The target was the cytotoxic translational repressor of a toxin-antitoxin stability system from Achromobacter.

Target sequence: MYVINWAKKAVRQLLKLPVSDQRRILGEVAKLEAFPAMHNIKALSQHQYGFRLRIGAYRVLFDVATAVRIIDVQEVKRRDDNTY

Starting nanobody, numbered sequentially along the chain: QVQLVESGGGLVQAGGSLRLSCAASGFTSSIAVVWWYRQAPGKEREWVAAIFASVGVTWYADSVKGRFTISRDNAKNTVYLQMNSLKPEDTAVYYCNVLARVGPYDFDEYWGQGTQVTVSA

Co-folded model of the target and the binder:
């Protein structure tokens, strides 16, 4: 079972969102305690963060430290923030 | 039983200051986010400030940035809103709202009863 750590950048991004979205994102991120038993995560290649959690229009970017069972939530972004 | 009690409201002249308190009791799980919002009669709710409890990161609406400060006293389980340079437009009932974990994957909202702030010209 993993411990969820929130980076300050991710918290600042979260707090800018409507309260209903904050509640939904907090709930979905808490499910990462059961990593990797999830359906809405994806390992990322060629990216500064290891994984993405999809929550509707949002993506939560996170890293996993398997040896110490820590998940570092690094960013909370809208899907269109990363359009190339 | 969960309780949120706001206090510190009142009548103040424009340019004055007030400090609001939101005292939380009866929570069995961690508080995630505390919001302050305000509502004047006939107007929509306005979210004015927030604090993420675990790391102390804050947010402010543009209308209050630089004038209001949200802070938390973990020992007293109390959140404060310091309101400086008050304007008549700040007149409203102020509420605290708590988003807290209630289950492994569940968060719920709790509301206080509100405290009236009236700013005279």
């Amino acid at each position: 079972m993993y411990v969820i750590n929130w980076a300050k950048k991710a918290v600042r991004q979260l707090l800018k969102l409507p309260v209903s979205d904050q509640r939904r994102i907090l709930g979905e991120v808490a499910k990462l305690e059961a990593f990797p038993a999830m359906h809405n995560i994806k390992a990322l290649s060629q990216h500064q963060y290891g994984f993405r959690l999809r929550i509707g229009a949002y993506r939560v970017l996170f890293d996993v430290a398997t040896a110490v069972r820590i998940i570092d939530v690094q960013e909370v972004k809208r899907r269109d923030d990363n359009t190339y | 039983q969960v309780q949120l009690v706001e206090s510190g409201g009142g009548l103040v002249q424009a340019g004055g200051s007030l400090r609001l308190s939101c005292a939380a009791s009866g929570f069995t799980s961690s508080i995630a986010v505390v919001w302050w919002y305000r509502q004047a009669p006939g107007k929509e709710r306005e979210w004015v400030a927030a604090i993420f409890a675990s790391v102390g990161v804050t947010w402010y609406a543009d209308s209050v940035k630089g004038r209001f400060t949200i802070s938390r006293d973990n020992a007293k389980n109390t959140v404060y809103l310091q309101m400086n340079s008050l304007k008549p437009e700040d007149t409203a009932v102020y509420y605290c709202n708590v988003l807290a974990r209630v289950g492994p994957y569940d968060f719920d909202e709790y509301w206080g009863q509100g405290t009236q702030v009236t700013v005279s010209a």

All structures and binding outcomes described here were computed, and none was measured.

The first trial applied V57T/E109R to the starting nanobody. Its Val57, in CDR2, lay against the target's Lys8, Val11 and Arg12, and its Glu109, in CDR3, against the target's Val19. With both mutations in place, the binder was predicted to bind less well, and they were discarded. No reliable pose emerged, and the effect of a more polar residue at 57 could not be separated from that of the charge reversal at 109.

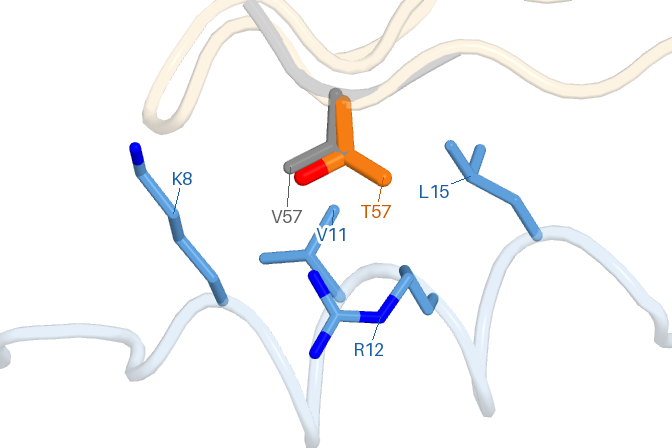
V57T overlaid on the parent's pose near Lys8, Val11, Arg12 and Leu15, with the old side chain in gray, the new one in orange and these target residues in blue. The close-ups each come from a single predicted structure, whose polar contacts are dashed; the text counts only contacts that most of the models share.

F107K replaced a CDR3 phenylalanine that rested on the target's Leu26 and Gly27 and made a backbone hydrogen bond to Arg23. Predicted recognition was poorer in this variant, so the parent sequence stood. The binder could not be placed with confidence, but a flexible, charged lysine was probably ill suited to covering a nonpolar patch of helix.

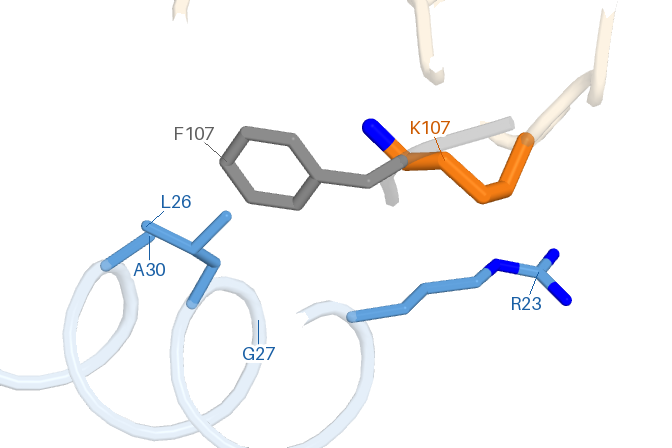
F107K overlaid on the parent's pose, beside target Arg23, Leu26, Gly27 and Ala30.

S54G/V55G removed two CDR2 side chains: Ser54 had no consistent partner, while Val55 touched the target's Val11. When the pair was modelled, the complex was destabilized, and neither mutation was kept. The pose was uncertain. Lost packing or the flexibility of consecutive glycines could have been responsible.

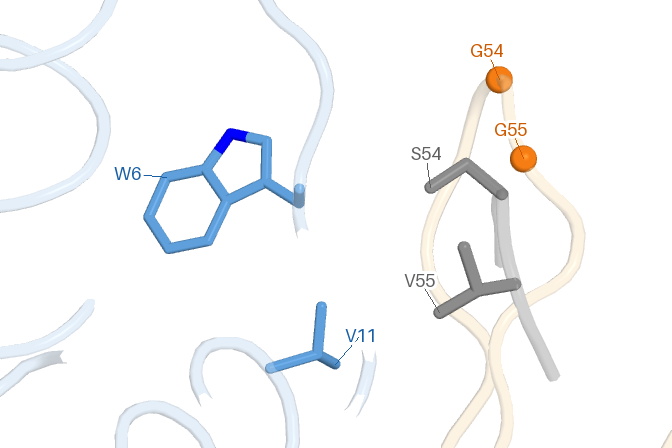
S54G/V55G with target Trp6 and Val11.

The fourth trial, V33I/E109Q, enlarged CDR1 Val33, which contacted the target's Leu15, and neutralized Glu109 beside the target's Val19. The predicted binding outlook was strongly positive, and this variant became the parent sequence. Ile33 reached Gln22 and Leu26 on the target as well as Leu15, while Gln109 stayed against Val19. The extra carbon plausibly filled a gap, although this trial alone could not divide the credit.

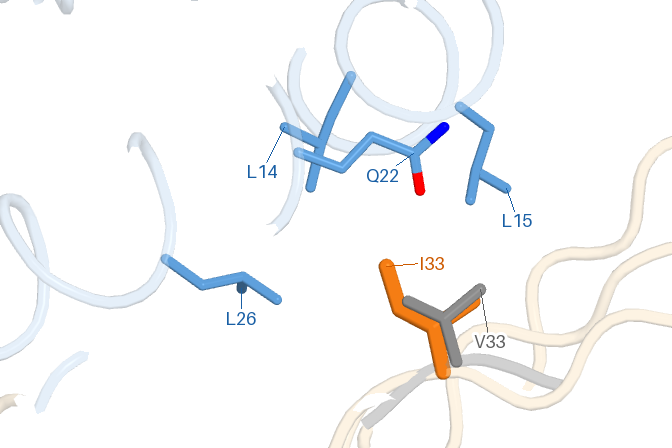
V33I among target Leu14, Leu15, Gln22 and Leu26.

F52I removed a CDR2 aromatic ring that sat among the target's Trp6, Val11, Leu14 and Leu26. With isoleucine there, the binder was expected to bind far worse, and Phe52 was retained. No dependable pose was found. A smaller, branched side chain presumably could not cover this hydrophobic cluster as the flat ring had.

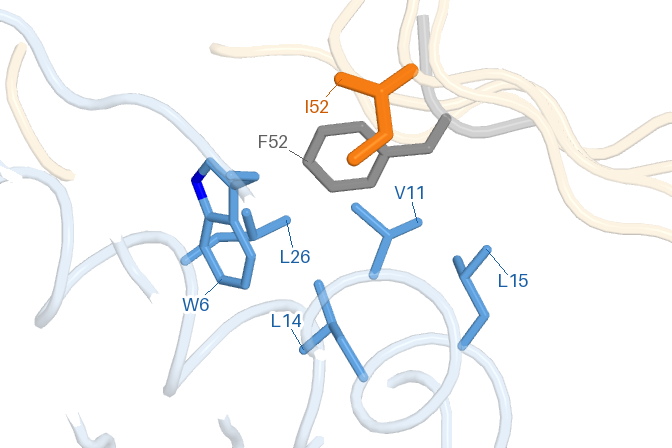
F52I with target Trp6, Val11, Leu14, Leu15 and Leu26.

V57L lengthened a binder side chain that now contacted the target's Lys8 and Val11. Computed recognition was much poorer, and the mutation was dropped. Its contacts could not be established. Because leucine is also hydrophobic, its greater length or its lack of branching at the beta carbon seemed the likelier difficulty.

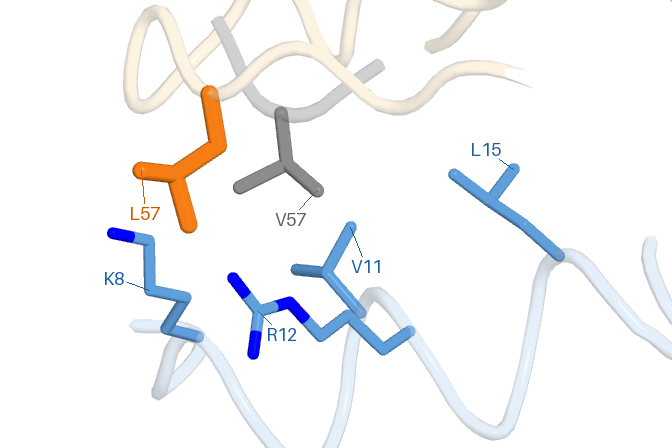
V57L beside target Lys8, Val11, Arg12 and Leu15.

F107T returned to the binder's Phe107, with its packing against target Leu26 and Gly27 and its backbone hydrogen bond to Arg23. The modelled complex was greatly destabilized, leaving the parent sequence unchanged. Threonine, like lysine, gave no trustworthy pose. Together they suggested that the broad nonpolar ring mattered, since either replacement could in principle have kept a backbone bond.

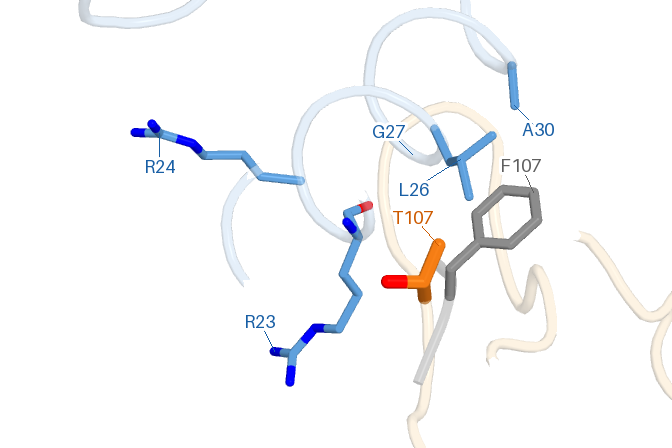
F107T overlaid on the parent's pose, near target Arg23, Arg24, Leu26, Gly27 and Ala30.

F52R introduced a positive charge where the binder's Phe52 met the target's Trp6, Val11, Leu14 and Leu26. The outlook for binding was predicted to be strongly negative, and arginine was not adopted. Although the binder's placement was unresolved, burying a charge among these nonpolar residues would probably have been costly.

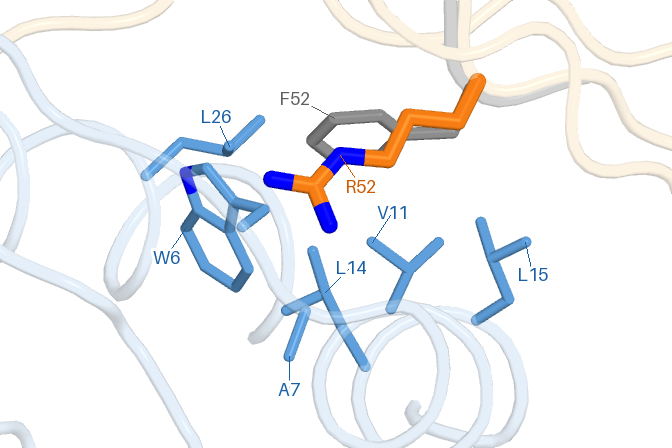
F52R overlaid on the parent's pose, among target Trp6, Val11, Leu14, Leu15 and Leu26.

A53S added a hydroxyl to CDR2 Ala53, which made no lasting contact with the target. With serine in place, predicted binding was far weaker, so alanine stayed. There was no reliable pose, and the contacts did not explain the loss. An altered loop conformation next to the binder's Phe52 was one possibility.

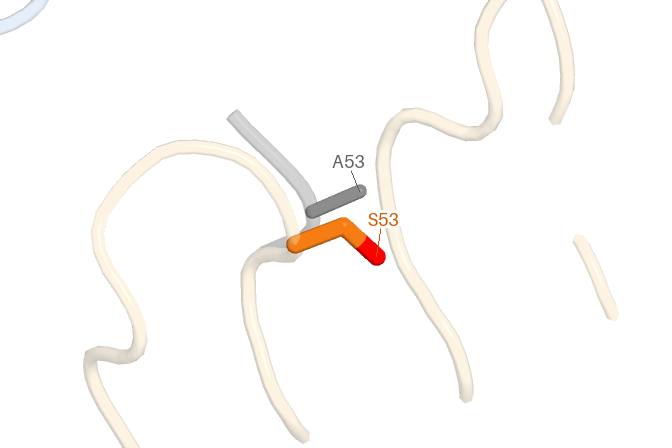
A53S, with no target residue near enough to be drawn.

In the tenth trial, V55I extended the binder's Val55, which only grazed the target's Trp6 and Val11. Predicted recognition was better, and the mutation joined the parent sequence. Ile55 packed against target Lys8 and Val11, while the binder's Phe52 lost its contact with Leu26 and its Gln109 eased away from Val19. Closer packing on the target helix apparently outweighed those losses.

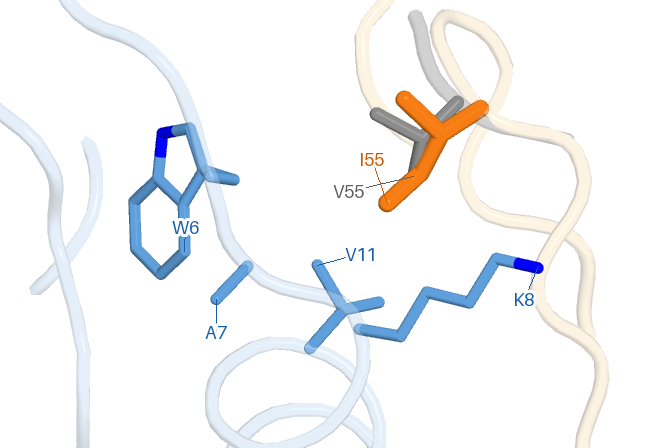
V55I with target Trp6, Ala7, Lys8 and Val11.

F52W enlarged the binder's ring adjoining target Trp6, Val11 and Leu14. When it was modelled, the complex was severely destabilized, and phenylalanine was kept. Trp52 preserved those contacts and added Leu26, and the binder's Gln109 regained Val19, but its Ile33 lost the target's Gln22 and Leu26. The bulkier indole may have gained its place at the expense of neighbouring packing.

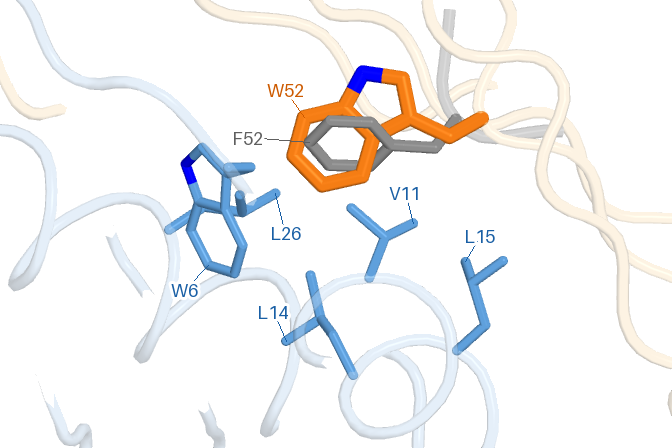
F52W among target Trp6, Val11, Leu14, Leu15 and Leu26.

Q109E restored the binder's original glutamate in place of a glutamine that only brushed the target's Val19. The computed binding outlook was about neutral, and the parent sequence kept Gln109. Glu109 settled against Val19, while the binder's Val57 lost a contact with target Arg12. This indifference pointed to Ile33 as the main source of the gain from V33I/E109Q.

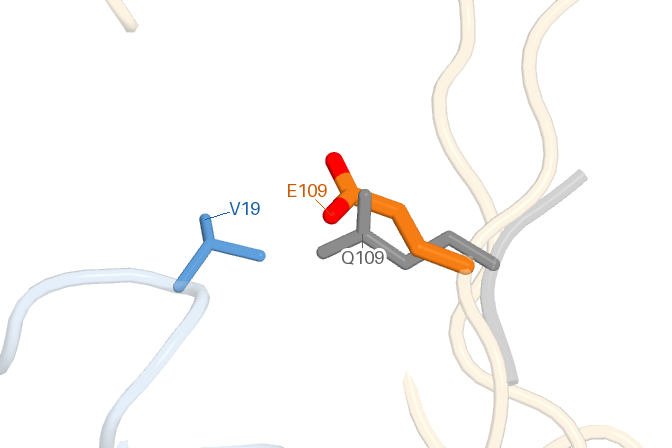
Q109E beside target Val19.

W35Y exchanged aromatic residues in CDR1, where Trp35 lay against the target's Val19 and Gln22 and hydrogen-bonded to the latter. With tyrosine in place, the binder was predicted to bind better, and the mutation was carried forward. Tyr35 preserved all of these interactions. Elsewhere, the binder's Phe52 recovered target Leu26, while its Ile33 lost Gln22 and its framework Trp47 lost Val19. The smaller ring perhaps let the surfaces settle together more comfortably without sacrificing the hydrogen bond.

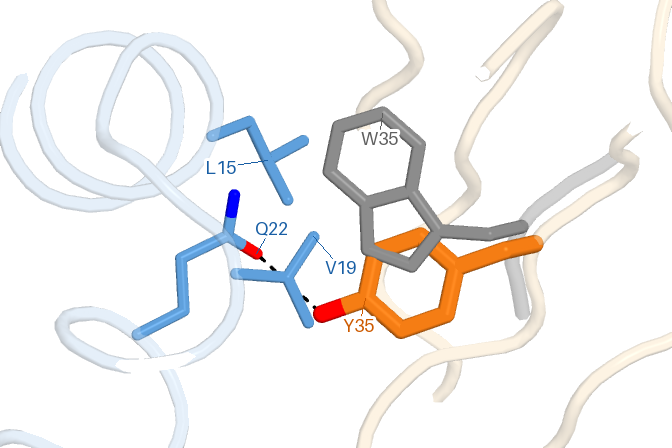
W35Y with target Leu15, Val19 and Gln22.

I33V/Q109E reverted two binder residues: Ile33, which contacted the target's Leu15 and Leu26, and Gln109, which skimmed Val19 and Arg23. Recognition was predicted to be poorer, so the parent sequence was retained. Val33 made only glancing contact with target Leu15, Gln22 and Leu26, and Glu109 remained as marginal as glutamine had been. Since Q109E alone had changed little, the shorter side chain at 33 was the probable cause.

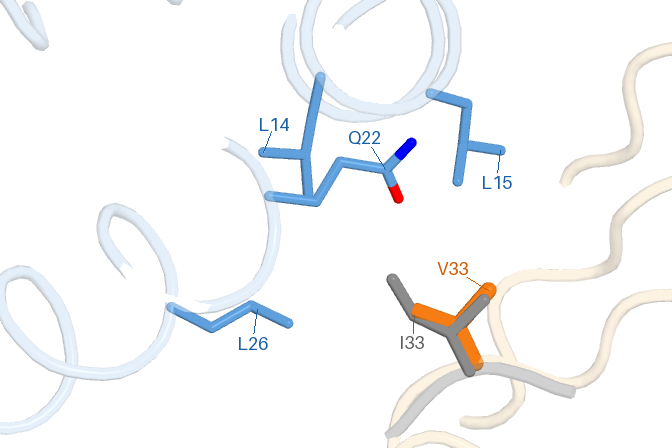
I33V near target Leu14, Leu15, Gln22 and Leu26.

L99I/Y105V altered CDR3, where Leu99 touched the target's Arg23 and Leu26, and Tyr105 its Ala30 and Lys31. The modelled complex was less stable, and both mutations were set aside. Ile99 kept Arg23 but lost Leu26, Val105 retained both partners, and the binder's Gln109 gained contact with Arg23. Either the shifted branch at 99 or the smaller surface at 105 might have accounted for the decline.

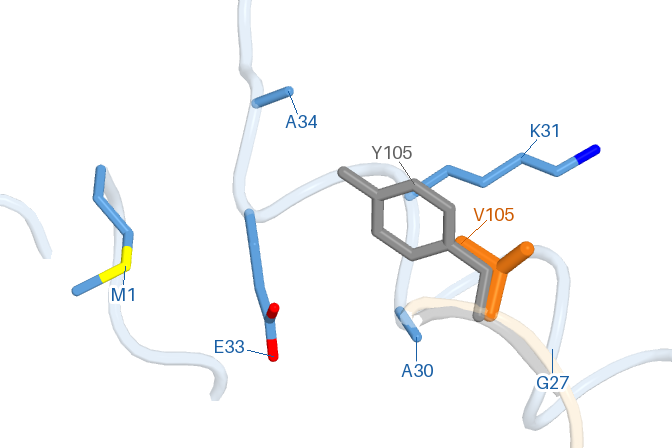
Y105V with target Gly27, Ala30, Lys31, Glu33 and Ala34.

I33Y put an aromatic ring where the binder's Ile33 met target Leu15 and Leu26. The predicted binding outlook was sharply negative, and isoleucine remained. No convincing pose was obtained. A space that valine seemed to underfill was probably too confined for tyrosine.

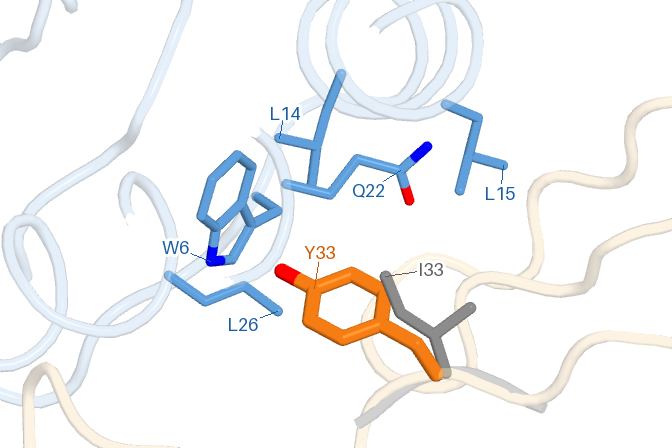
I33Y overlaid on the parent's pose, among target Trp6, Leu14, Leu15, Gln22 and Leu26.

V57T, now on its own, swapped a methyl group for a hydroxyl in the binder's Val57, next to target Lys8 and Val11. With threonine there, the binder was expected to bind about as well, and the parent sequence was unchanged. Thr57 kept Val11 but lost Lys8. Set against V57L, this suggested that a compact, beta-branched shape mattered more than strict hydrophobicity. It also cast suspicion on E109R in the first trial, perhaps through repulsion from the target's Arg23, though that mutation was never tested alone and the background differed.

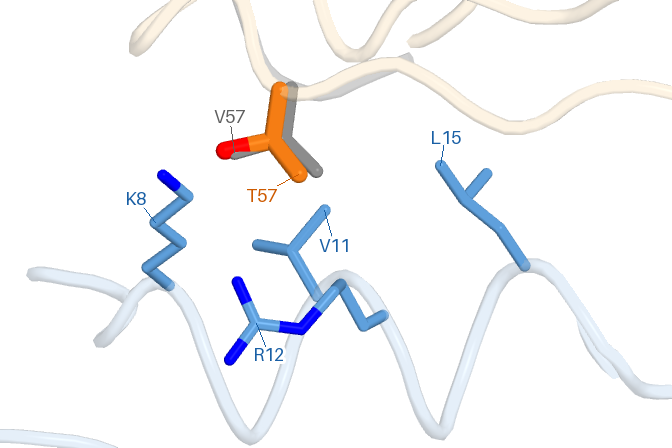
V57T beside target Lys8, Val11, Arg12 and Leu15.

The best design overall carried V33I/W35Y/V55I/E109Q. Its interface was modelled with confidence, and it was predicted to bind far better than the starting nanobody.

Final sequence: QVQLVESGGGLVQAGGSLRLSCAASGFTSSIAIVYWYRQAPGKEREWVAAIFASIGVTWYADSVKGRFTISRDNAKNTVYLQMNSLKPEDTAVYYCNVLARVGPYDFDQYWGQGTQVTVSA

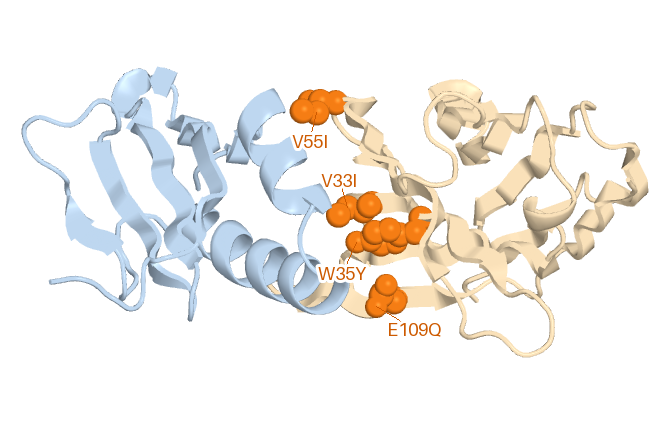
The final complex, with the target in pale blue, the binder in pale orange and the side chains that differ from the start as orange spheres.

Taken together, the predictions favored a binder that covered the target's largely helical face with closely sized, mostly nonpolar side chains. At binder position 52, phenylalanine suited the cluster of target Trp6, Val11, Leu14 and Leu26 far better than a smaller, larger or charged residue. Phenylalanine was also preferred at 107, over target Leu26 and Gly27. Isoleucine appeared to supply the reach that valine lacked at 33, against Leu15 and Leu26, and at 55, against Lys8 and Val11. Position 35 did better with tyrosine than tryptophan as the hydrogen-bonding partner of target Gln22, while 57 accepted valine or threonine and 109 accepted glutamine or glutamate.

Around this core, the binder's Leu99 and Tyr105 were better retained than replaced together. Its Trp59 lay against target Leu15 and Lys16, and its Arg101 and Asp108 formed salt bridges with target Glu33 and Arg23, respectively, although none of these three was varied. The predictions argued against tyrosine at 33, leucine at 57, lysine or threonine at 107, paired glycines at 54 and 55, and even serine for Ala53, which had no steady contact of its own. They favored modest adjustments of size that preserved the chemistry of each contact.